# Shaping a nanobody against a Paenibacillus DUF2642 protein

A methionine on one strand of the target lies against three side chains from the starting nanobody's CDR3 loop. The site around it spans neighbouring strands, loops and a helix of this DUF2642 domain-containing protein from an unclassified Paenibacillus.

Target sequence: MSIISNGNQILPGTAIYSLLKRHIGSIIYITTSTGNEEGQLMAFNANFLTITTTALETKYVLTAELVSFTFRS

Starting nanobody: QVQLVETGGGLVQAGGSLRLSCAASGNTFGIEVMGWYRQAPGKQRELVAAIRSDGSPTYADSVQGRFTISRDNAKNAVYLQMNSLTPEDTAVYFCNALQEDPYDPNVLKPYWGQGTQVTVSS

A model of the two together, with the target as the first chain:
């Protein structure tokens, strides 16, 4: 028996996909396996998020590295 | 292509008020977020306030309760009412707009204005 895992992909129809879509353009605070990131959520797909940091740099955060995130309200 | 033009900056005494305006022109379809950032000398540019197309605002902690952002979707304009200004609010204020990519609405493209100077004297 083979088991194929897509890992931590963010797929349409999931709750996390809907959450990210509702908050695109918002400030996101991200905890990854290696540290914390903060920035404006500019894009996402199944494999990564794109944020603009406070230094106005584009950073790509792999979905496989996500631990948690929150949005400033 | 979106062009942003800021107006309303200037010199004001501490405790005073200013109102910033920014109008978007060009291909303005799909502008989901408009807002204001500021950059003081020697500091990084920081978010001041943003407002989504549904009118939902977000404010930096340092301006909460003093500044009010608003938006006119028909005019593609965003406004920042700044009250109770202090010298720490002195900065160049930049208008920002985030436009949805027509082929992928999960991607936003940013546009920036040229900036307008706000100077608050004590």
């Amino acid at each position: 028996m083979s088991i194929i895992s897509n890992g931590n992909q963010i797929l349409p129809g999931t709750a996390i996909y809907s959450l990210l879509k509702r908050h695109i353009g918002s400030i996101i605070y991200i905890t990854t396996s290696t540290g914390n990131e903060e920035g404006q959520l500019m894009a996402f797909n199944a494999n990564f998020l794109t944020i603009t940091t406070t230094a106005l740099e584009t950073k790509y955060v792999l979905t496989a590295e996500l631990v948690s995130f929150t949005f400033r309200s | 292509q979106v062009q942003l033009v800021e107006t309303g900056g200037g010199l004001v005494q501490a405790g005073g008020s200013l109102r910033l305006s920014c109008a978007a022109s060009g291909n303005t379809f799909g502008i989901e977020v408009m807002g204001w950032y500021r950059q003081a000398p020697g500091k990084q540019r920081e978010l001041v306030a943003a407002i989504r197309s549904d009118g939902s605002p977000t404010y930096a902690d340092s301006v909460q309760g003093r500044f009010t952002i608003s938006r006119d979707n028909a005019k593609n304009a965003v406004y920042l009412q700044m009250n109770s200004l202090t010298p720490e609010d002195t900065a160049v204020y930049f208008c920002n707009a985030l436009q949805e990519d027509p082929y992928d609405p999960n991607v936003l493209k940013p546009y920036w204005g040229q900036g307008t100077q706000v100077t608050v004297s004590s």

All structures here are computed, and each mutation's effect is inferred from the predicted interface rather than measured. Numbering is sequential along each chain, not by an antibody scheme. Each trial mutates the reference, the best nanobody so far, and is compared with it.

## CDR3 and its partner loops

Problem 1. Binder Glu32 in CDR1 has no steady contact, and Val107 in CDR3 rests on target Ala43. What does E32K+V107S do?

Solution. It gives a predicted gain and becomes the reference. Lys32 packs on target Ile24, Ser107 only grazes the surface, and binder Asp61 gains a salt bridge to target Arg72. The new contacts may help, but neither mutation can be credited alone.

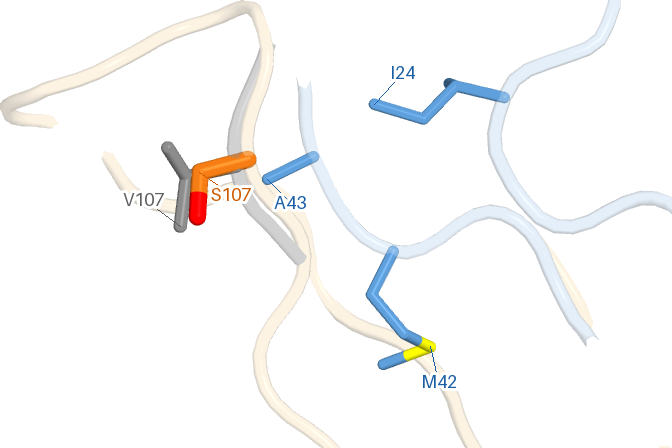
V107S beside target Ile24, Met42 and Ala43, with the old side chain gray, the new one orange and target residues blue. Only one of the repeated predictions is pictured each time, with dashes for its possible hydrogen bonds; the text goes by what most predictions agree on, which may be fewer bonds.

Problem 2. Binder Pro110 in CDR3 lies against target Met42. How does P110G fare?

Solution. Predicted affinity falls. Glycine scarcely reaches Met42, so the loop probably loses both nonpolar contact and proline's stiffness.

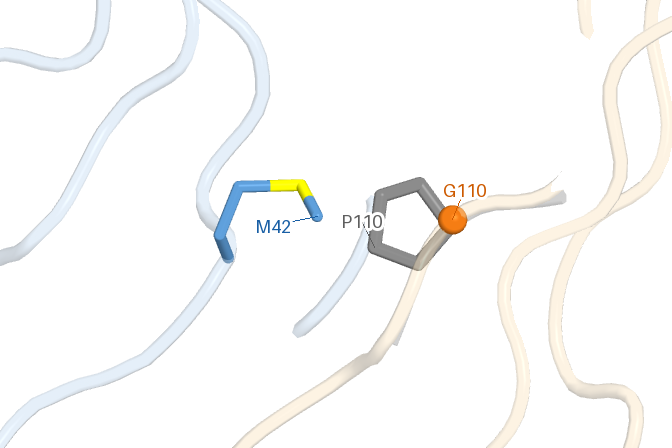
P110G beside target Met42.

Problem 3. Binder Pro105 hydrogen-bonds through its backbone to target Lys21. Binder Asn106 bonds to target Tyr17 and Lys21, and both packs and pairs backbones with Phe44. What follows from P105S+N106S?

Solution. The pair is disfavored by the calculation. Ser105 bonds to Lys21, and Ser106 holds Phe44 with an extra backbone-directed bond but releases Tyr17 and Lys21. Binder Thr58 also leaves target Arg72. Serine may be too short to replace the amide, though losing proline could also matter.

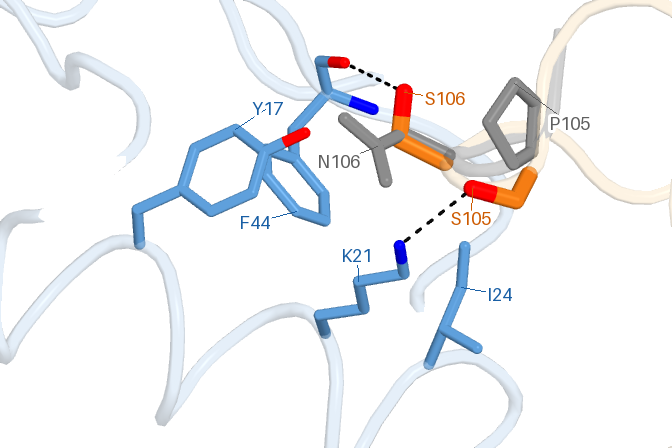
P105S+N106S with target Tyr17, Lys21 and Phe44.

Problem 4. Binder Thr58 in CDR2 touches target Arg72, while Leu98 in CDR3 covers target Gly25, Gln40 and Met42. What about T58F+L98I?

Solution. The predicted loss is large. Phe58 adds target Ile27, but Ile98 leaves Gly25, and hydrogen bonds vanish from binder Tyr37 to Gln40 and binder Pro105 to Lys21. Isoleucine's branch near the backbone may fit poorly, though the mutations are not separated.

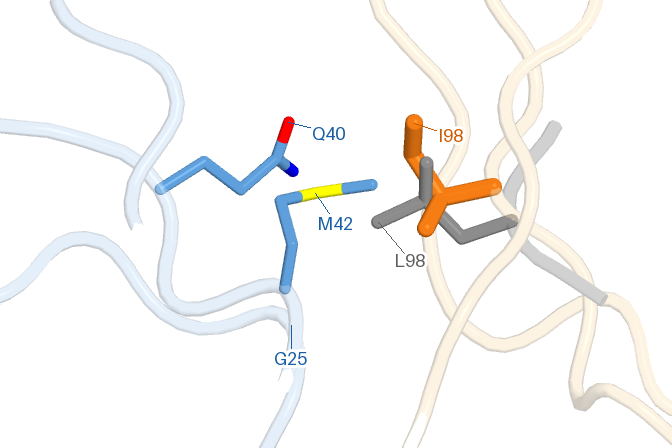
L98I with target Gly25, Gln40 and Met42.

## CDR2 along the helix end and strands

Problem 5. Binder Arg52 hydrogen-bonds to target Ser26 and the backbone of Arg22 and Ile24. What is expected of R52T?

Solution. It comes out behind in the prediction. Threonine makes no lasting contact, presumably because it is too short to span the gap.

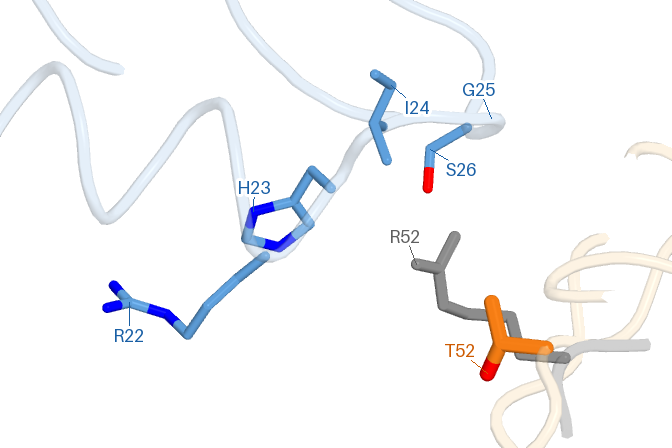
R52T with target Arg22, Ile24 and Ser26.

Problem 6. Binder Thr58 packs on target Arg72. How does T58Y compare?

Solution. Predicted affinity rises, and this becomes the reference. Tyr58 covers target Ile27 as well as Arg72, and a broad ring plausibly suits their hydrocarbon surfaces. This hints that L98I caused the loss in trial 4, although phenylalanine was never tried alone here.

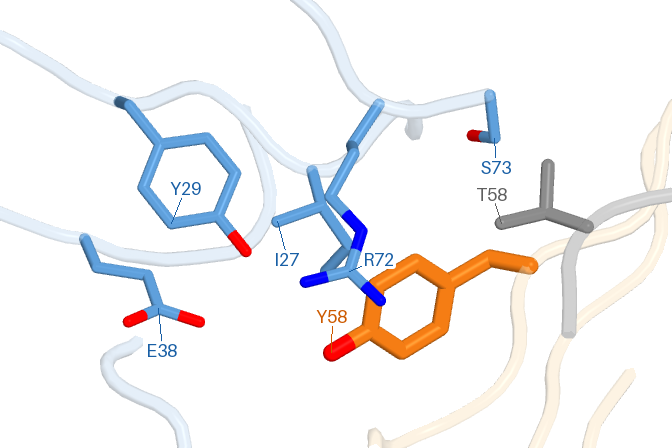
T58Y with target Ile27 and Arg72.

Problem 7. Binder Ala50 grazes target Gln40, and Arg52 now packs on target His23 besides making its hydrogen bonds. What does A50L+R52Y do?

Solution. This variant is less likely to bind, by the model. Leu50 packs on target Ile27 and Tyr52 on Ser26, but the arginine's bonds are gone. Added packing apparently cannot replace a long, charged donor, though Leu50 may share the blame.

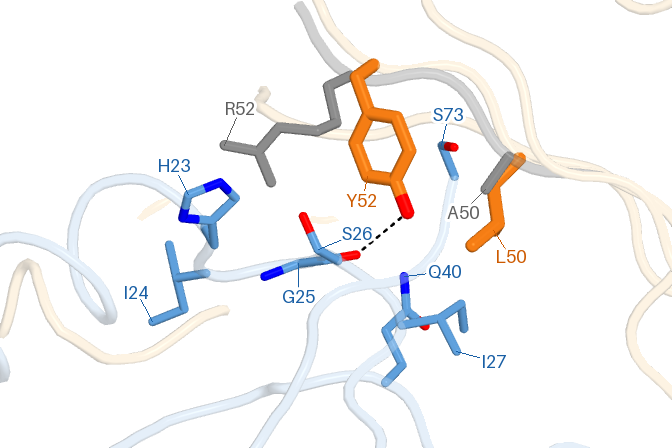
A50L+R52Y with target Ser26, Ile27 and Gln40.

Problem 8. Binder Val33 in CDR1 sits on target Gly25, near the residues Arg52 engages. How does V33I+R52T fare?

Solution. Predicted affinity falls sharply. Ile33 still meets Gly25, Thr52 holds nothing steadily, and binder Leu47 leaves target Ile27. R52T alone cost less, so Ile33 may add strain, but that trial used an earlier reference.

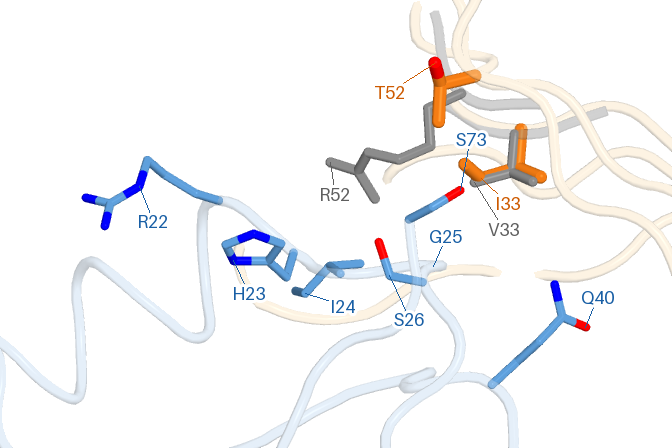
V33I+R52T with target Ile24, Gly25 and Ser26.

Problem 9. Binder Tyr58 covers target Ile27 and Arg72. What follows from Y58R?

Solution. The result is a predicted loss. Arg58 keeps Ile27 and hydrogen-bonds to target Tyr29, but abandons Arg72, perhaps because like charges repel.

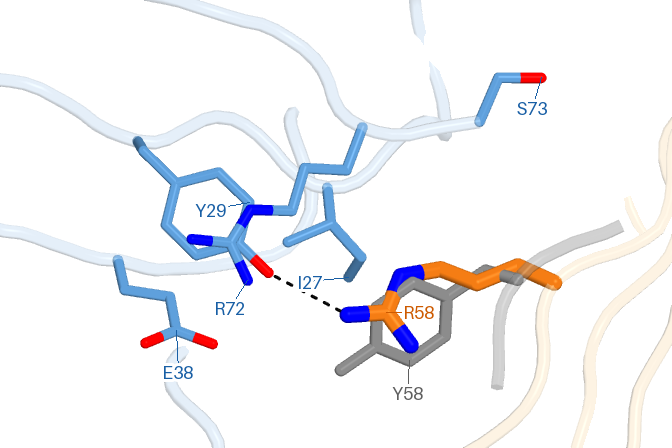
Y58R with target Ile27, Tyr29 and Arg72.

Problem 10. Binder Arg52 engages target Arg22, His23, Ile24 and Ser26, while Ser107 skims Ile24, Met42 and Ala43. What about R52S+S107D?

Solution. The pair is strongly disfavored by the calculation. Ser52 has no steady partner, and Asp107 packs on Ala43. Binder Leu98 loses target Gln40, and binder Asn106 its bond to Lys21. Shortening position 52 probably contributes, while the aspartate's share is unknown.

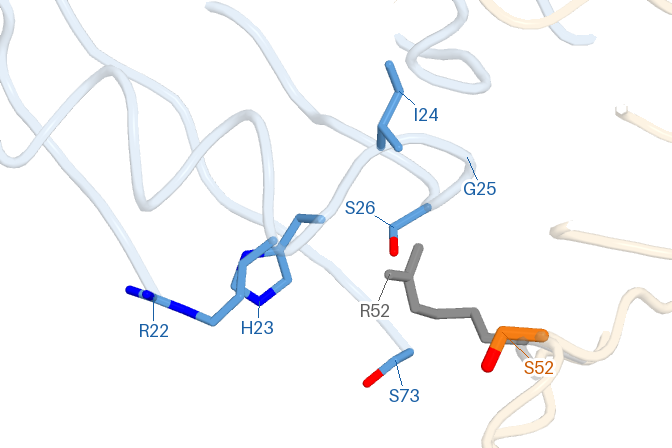
R52S with target Arg22, His23, Ile24 and Ser26.

Problem 11. Binder Arg52 reaches target Ser26 and the stretch from Arg22 to Ile24. How does R52K compare?

Solution. Predicted affinity is about level, so arginine stays. Lys52 keeps only Ser26 of those partners and bonds to the backbone of target Ser73, while binder Leu47 packs and pairs backbones with target Thr54. Length and positive charge seem to matter more than the exact bonding pattern.

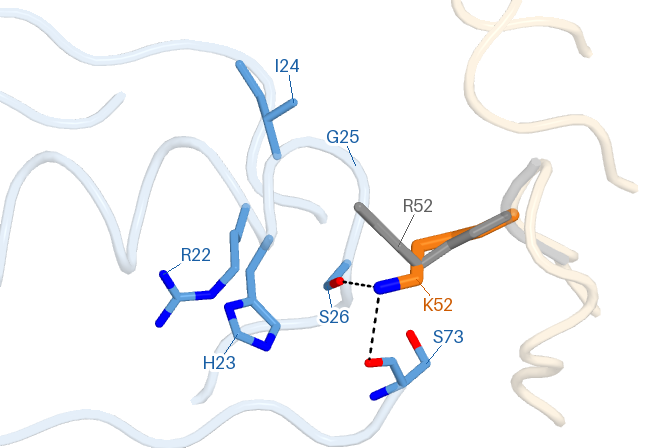
R52K with target Ile24, Ser26 and Ser73.

## The methionine strand and the CDR2 flank

Problem 12. Binder Leu98 packs on target Gln40 and Met42. What does L98F do?

Solution. It comes out far behind in the prediction. Phe98 keeps both partners. Binder Leu47 gains target Gln40 and Thr54, while binder Arg52 loses His23. These contacts do not explain so large a drop, though the ring may be too bulky.

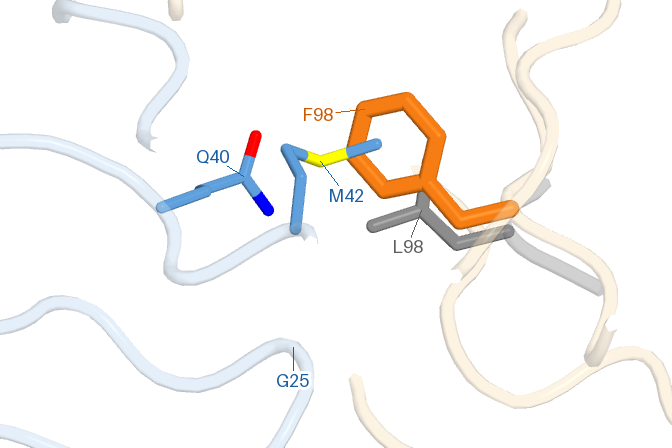
L98F with target Gly25, Gln40 and Met42.

Problem 13. Binder Ser56 in CDR2 just brushes target Ser73. What is expected of S56R?

Solution. The calculation shows little change, and the reference stands. Arg56 packs on Ser73 and binder Leu47 engages target Thr54, but binder Arg52 lets go of target Arg22, His23 and Ile24. The gains and losses may cancel.

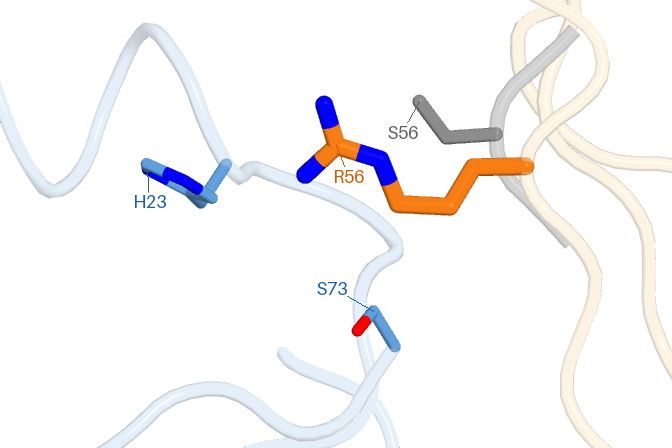
S56R with target His23 and Ser73.

Problem 14. Beside the lightly touching Ser107, binder Leu108 packs on target Ile24 and Met42 and pairs backbones with Met42. How does S107V+L108A fare?

Solution. The predicted loss is large. Val107 rests on target Ala43, and Ala108 keeps Met42 but loses Ile24. Elsewhere, binder Leu47 gains target Thr54 and Pro105 packs on Lys21, while binder Arg52 loses His23 and Asn106 its Lys21 bond. Alanine probably leaves a nonpolar gap, though restoring valine may also cost something.

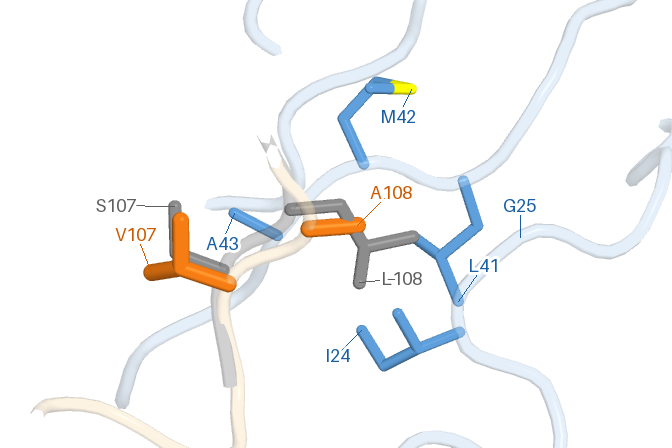
S107V+L108A with target Ile24, Met42 and Ala43.

Problem 15. Binder Asn106 links target Tyr17, Lys21 and Phe44. What follows from N106R?

Solution. Binding is much less likely, by the model. Arg106 retains Phe44 and packs on Tyr17, but bonds to neither Tyr17 nor Lys21. Binder Leu47, Arg52 and Leu98 each lose a packing contact. Like serine, arginine seems unable to reproduce the amide's bonds, and its charge may repel Lys21.

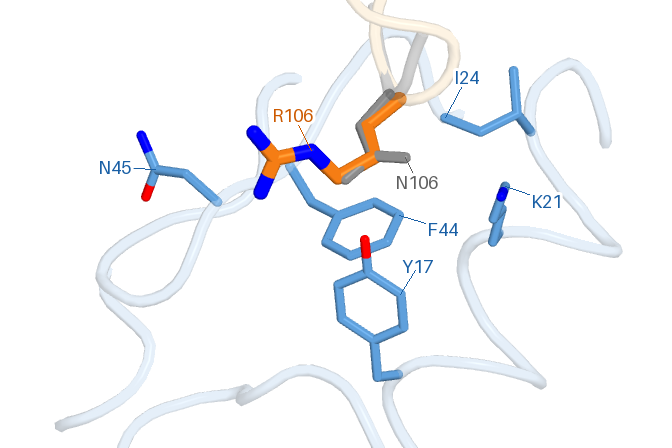
N106R with target Tyr17, Lys21 and Phe44.

Problem 16. Binder Leu98 and Leu108 share target Met42, also touching Gln40 and Ile24 respectively. What about L98Q+L108Q?

Solution. Predicted affinity falls steeply. The nanobody cannot be placed reliably, so its contacts are unknown. Two polar amides are plausibly a poor match for this largely nonpolar patch.

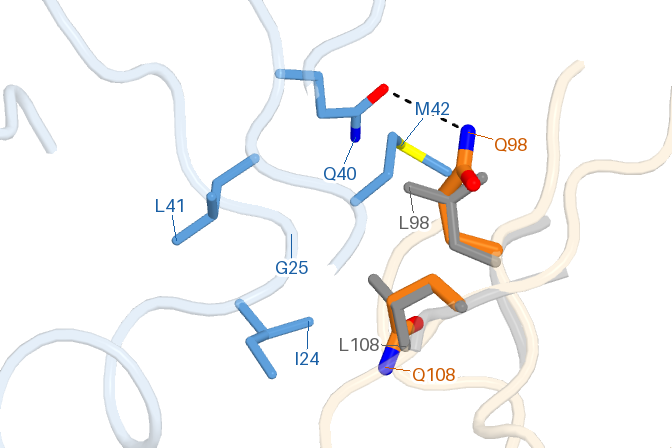
L98Q+L108Q with target Ile24, Gln40 and Met42.

Problem 17. Binder Ser107 skims target Ile24, Met42 and Ala43. How does S107R compare?

Solution. The two are roughly tied in the prediction, and serine stays. Arg107 packs on Ala43 and binder Leu47 trades target Ile27 for Thr54. Binder Tyr37 loses its Gln40 bond, and Leu108 its packing on Met42. Position 107 seems to have room for a long side chain without profiting from it.

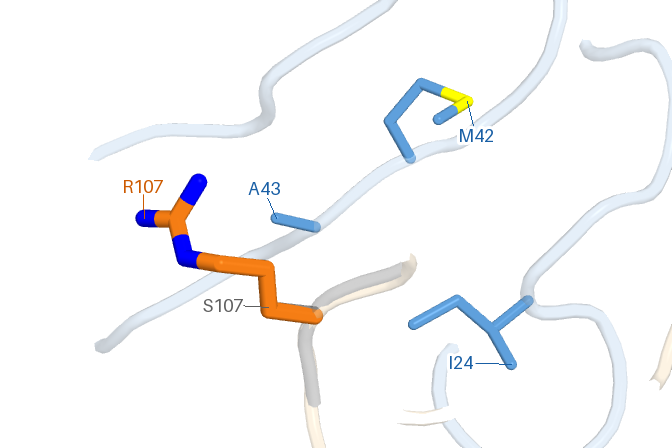
S107R with target Ile24, Met42 and Ala43.

Problem 18. Binder Pro57 brushes target Ser73, and Tyr58 covers target Ile27 and Arg72. What does P57V+Y58H do?

Solution. It is disfavored by the calculation. Val57 remains marginal, and His58 touches only Ile27. The smaller ring may fall short of Arg72, although removing proline could also loosen the loop.

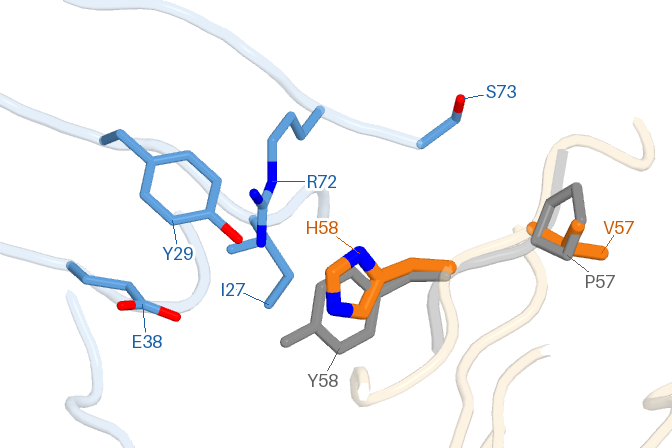
P57V+Y58H with target Ile27, Arg72 and Ser73.

Problem 19. Binder Leu108 and Pro110 both lie on target Met42, with Leu108 also meeting Ile24. How does L108Y+P110I fare?

Solution. It falls far behind in the prediction. No dependable arrangement of the complex emerges. Crowding around Met42 is possible, but there are no contacts to confirm it or to single out either mutation.

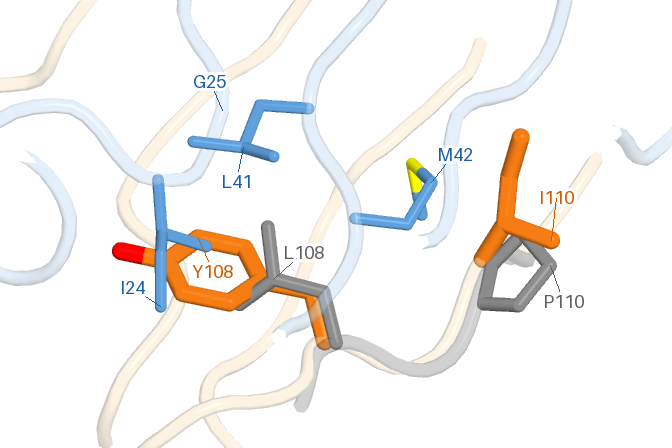
L108Y+P110I with target Ile24 and Met42.

## The complex as a whole

The best design is the reference from trial 6, carrying E32K+T58Y+V107S. It comes out far ahead of the start in the prediction, with a moderately confident interface. The Lys32 contact and Asp61 salt bridge from trial 1 are not among its steady contacts, so that early gain remains unexplained.

Final nanobody: QVQLVETGGGLVQAGGSLRLSCAASGNTFGIKVMGWYRQAPGKQRELVAAIRSDGSPYYADSVQGRFTISRDNAKNAVYLQMNSLTPEDTAVYFCNALQEDPYDPNSLKPYWGQGTQVTVSS

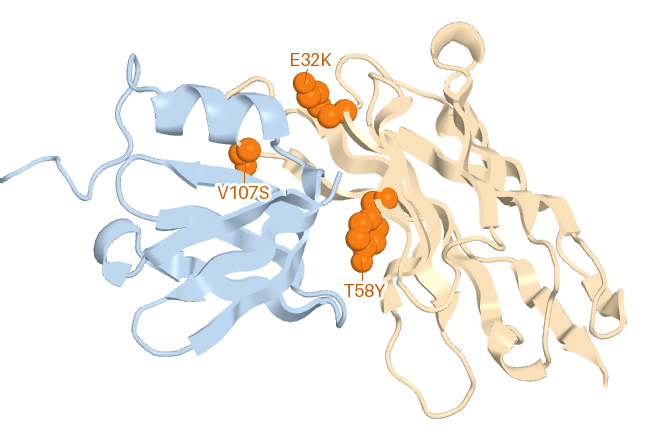
The final complex, with the target pale blue, the binder pale orange and side chains that differ from the start as orange spheres.

## What this target asks of a binder

Around target Met42, the predictions favor compact nonpolar side chains: binder Leu98, Leu108 and Pro110, with the backbone of 108 paired to the target strand. They favor asparagine at binder 106, bridging target Tyr17 and Lys21 while its backbone pairs with Phe44.

In CDR2, they favor a long, positive side chain at 52, arginine or lysine, reaching target Ser26, and tyrosine at 58 across target Ile27 and Arg72. Binder Val33 covers target Gly25, and framework residues Tyr37, Arg45, Leu47 and Trp112 add contacts with target Ile27, Gln40 and Leu56, though none is tested alone. Binder positions 56 and 107 accept arginine without predicted benefit.

The clearest things to avoid, by the model, are a short side chain at 52, arginine at 58 or 106, phenylalanine at 98 and glycine at 110. Paired mutations also argue against shrinking, enlarging or adding polarity to the binder's leucines around target Met42.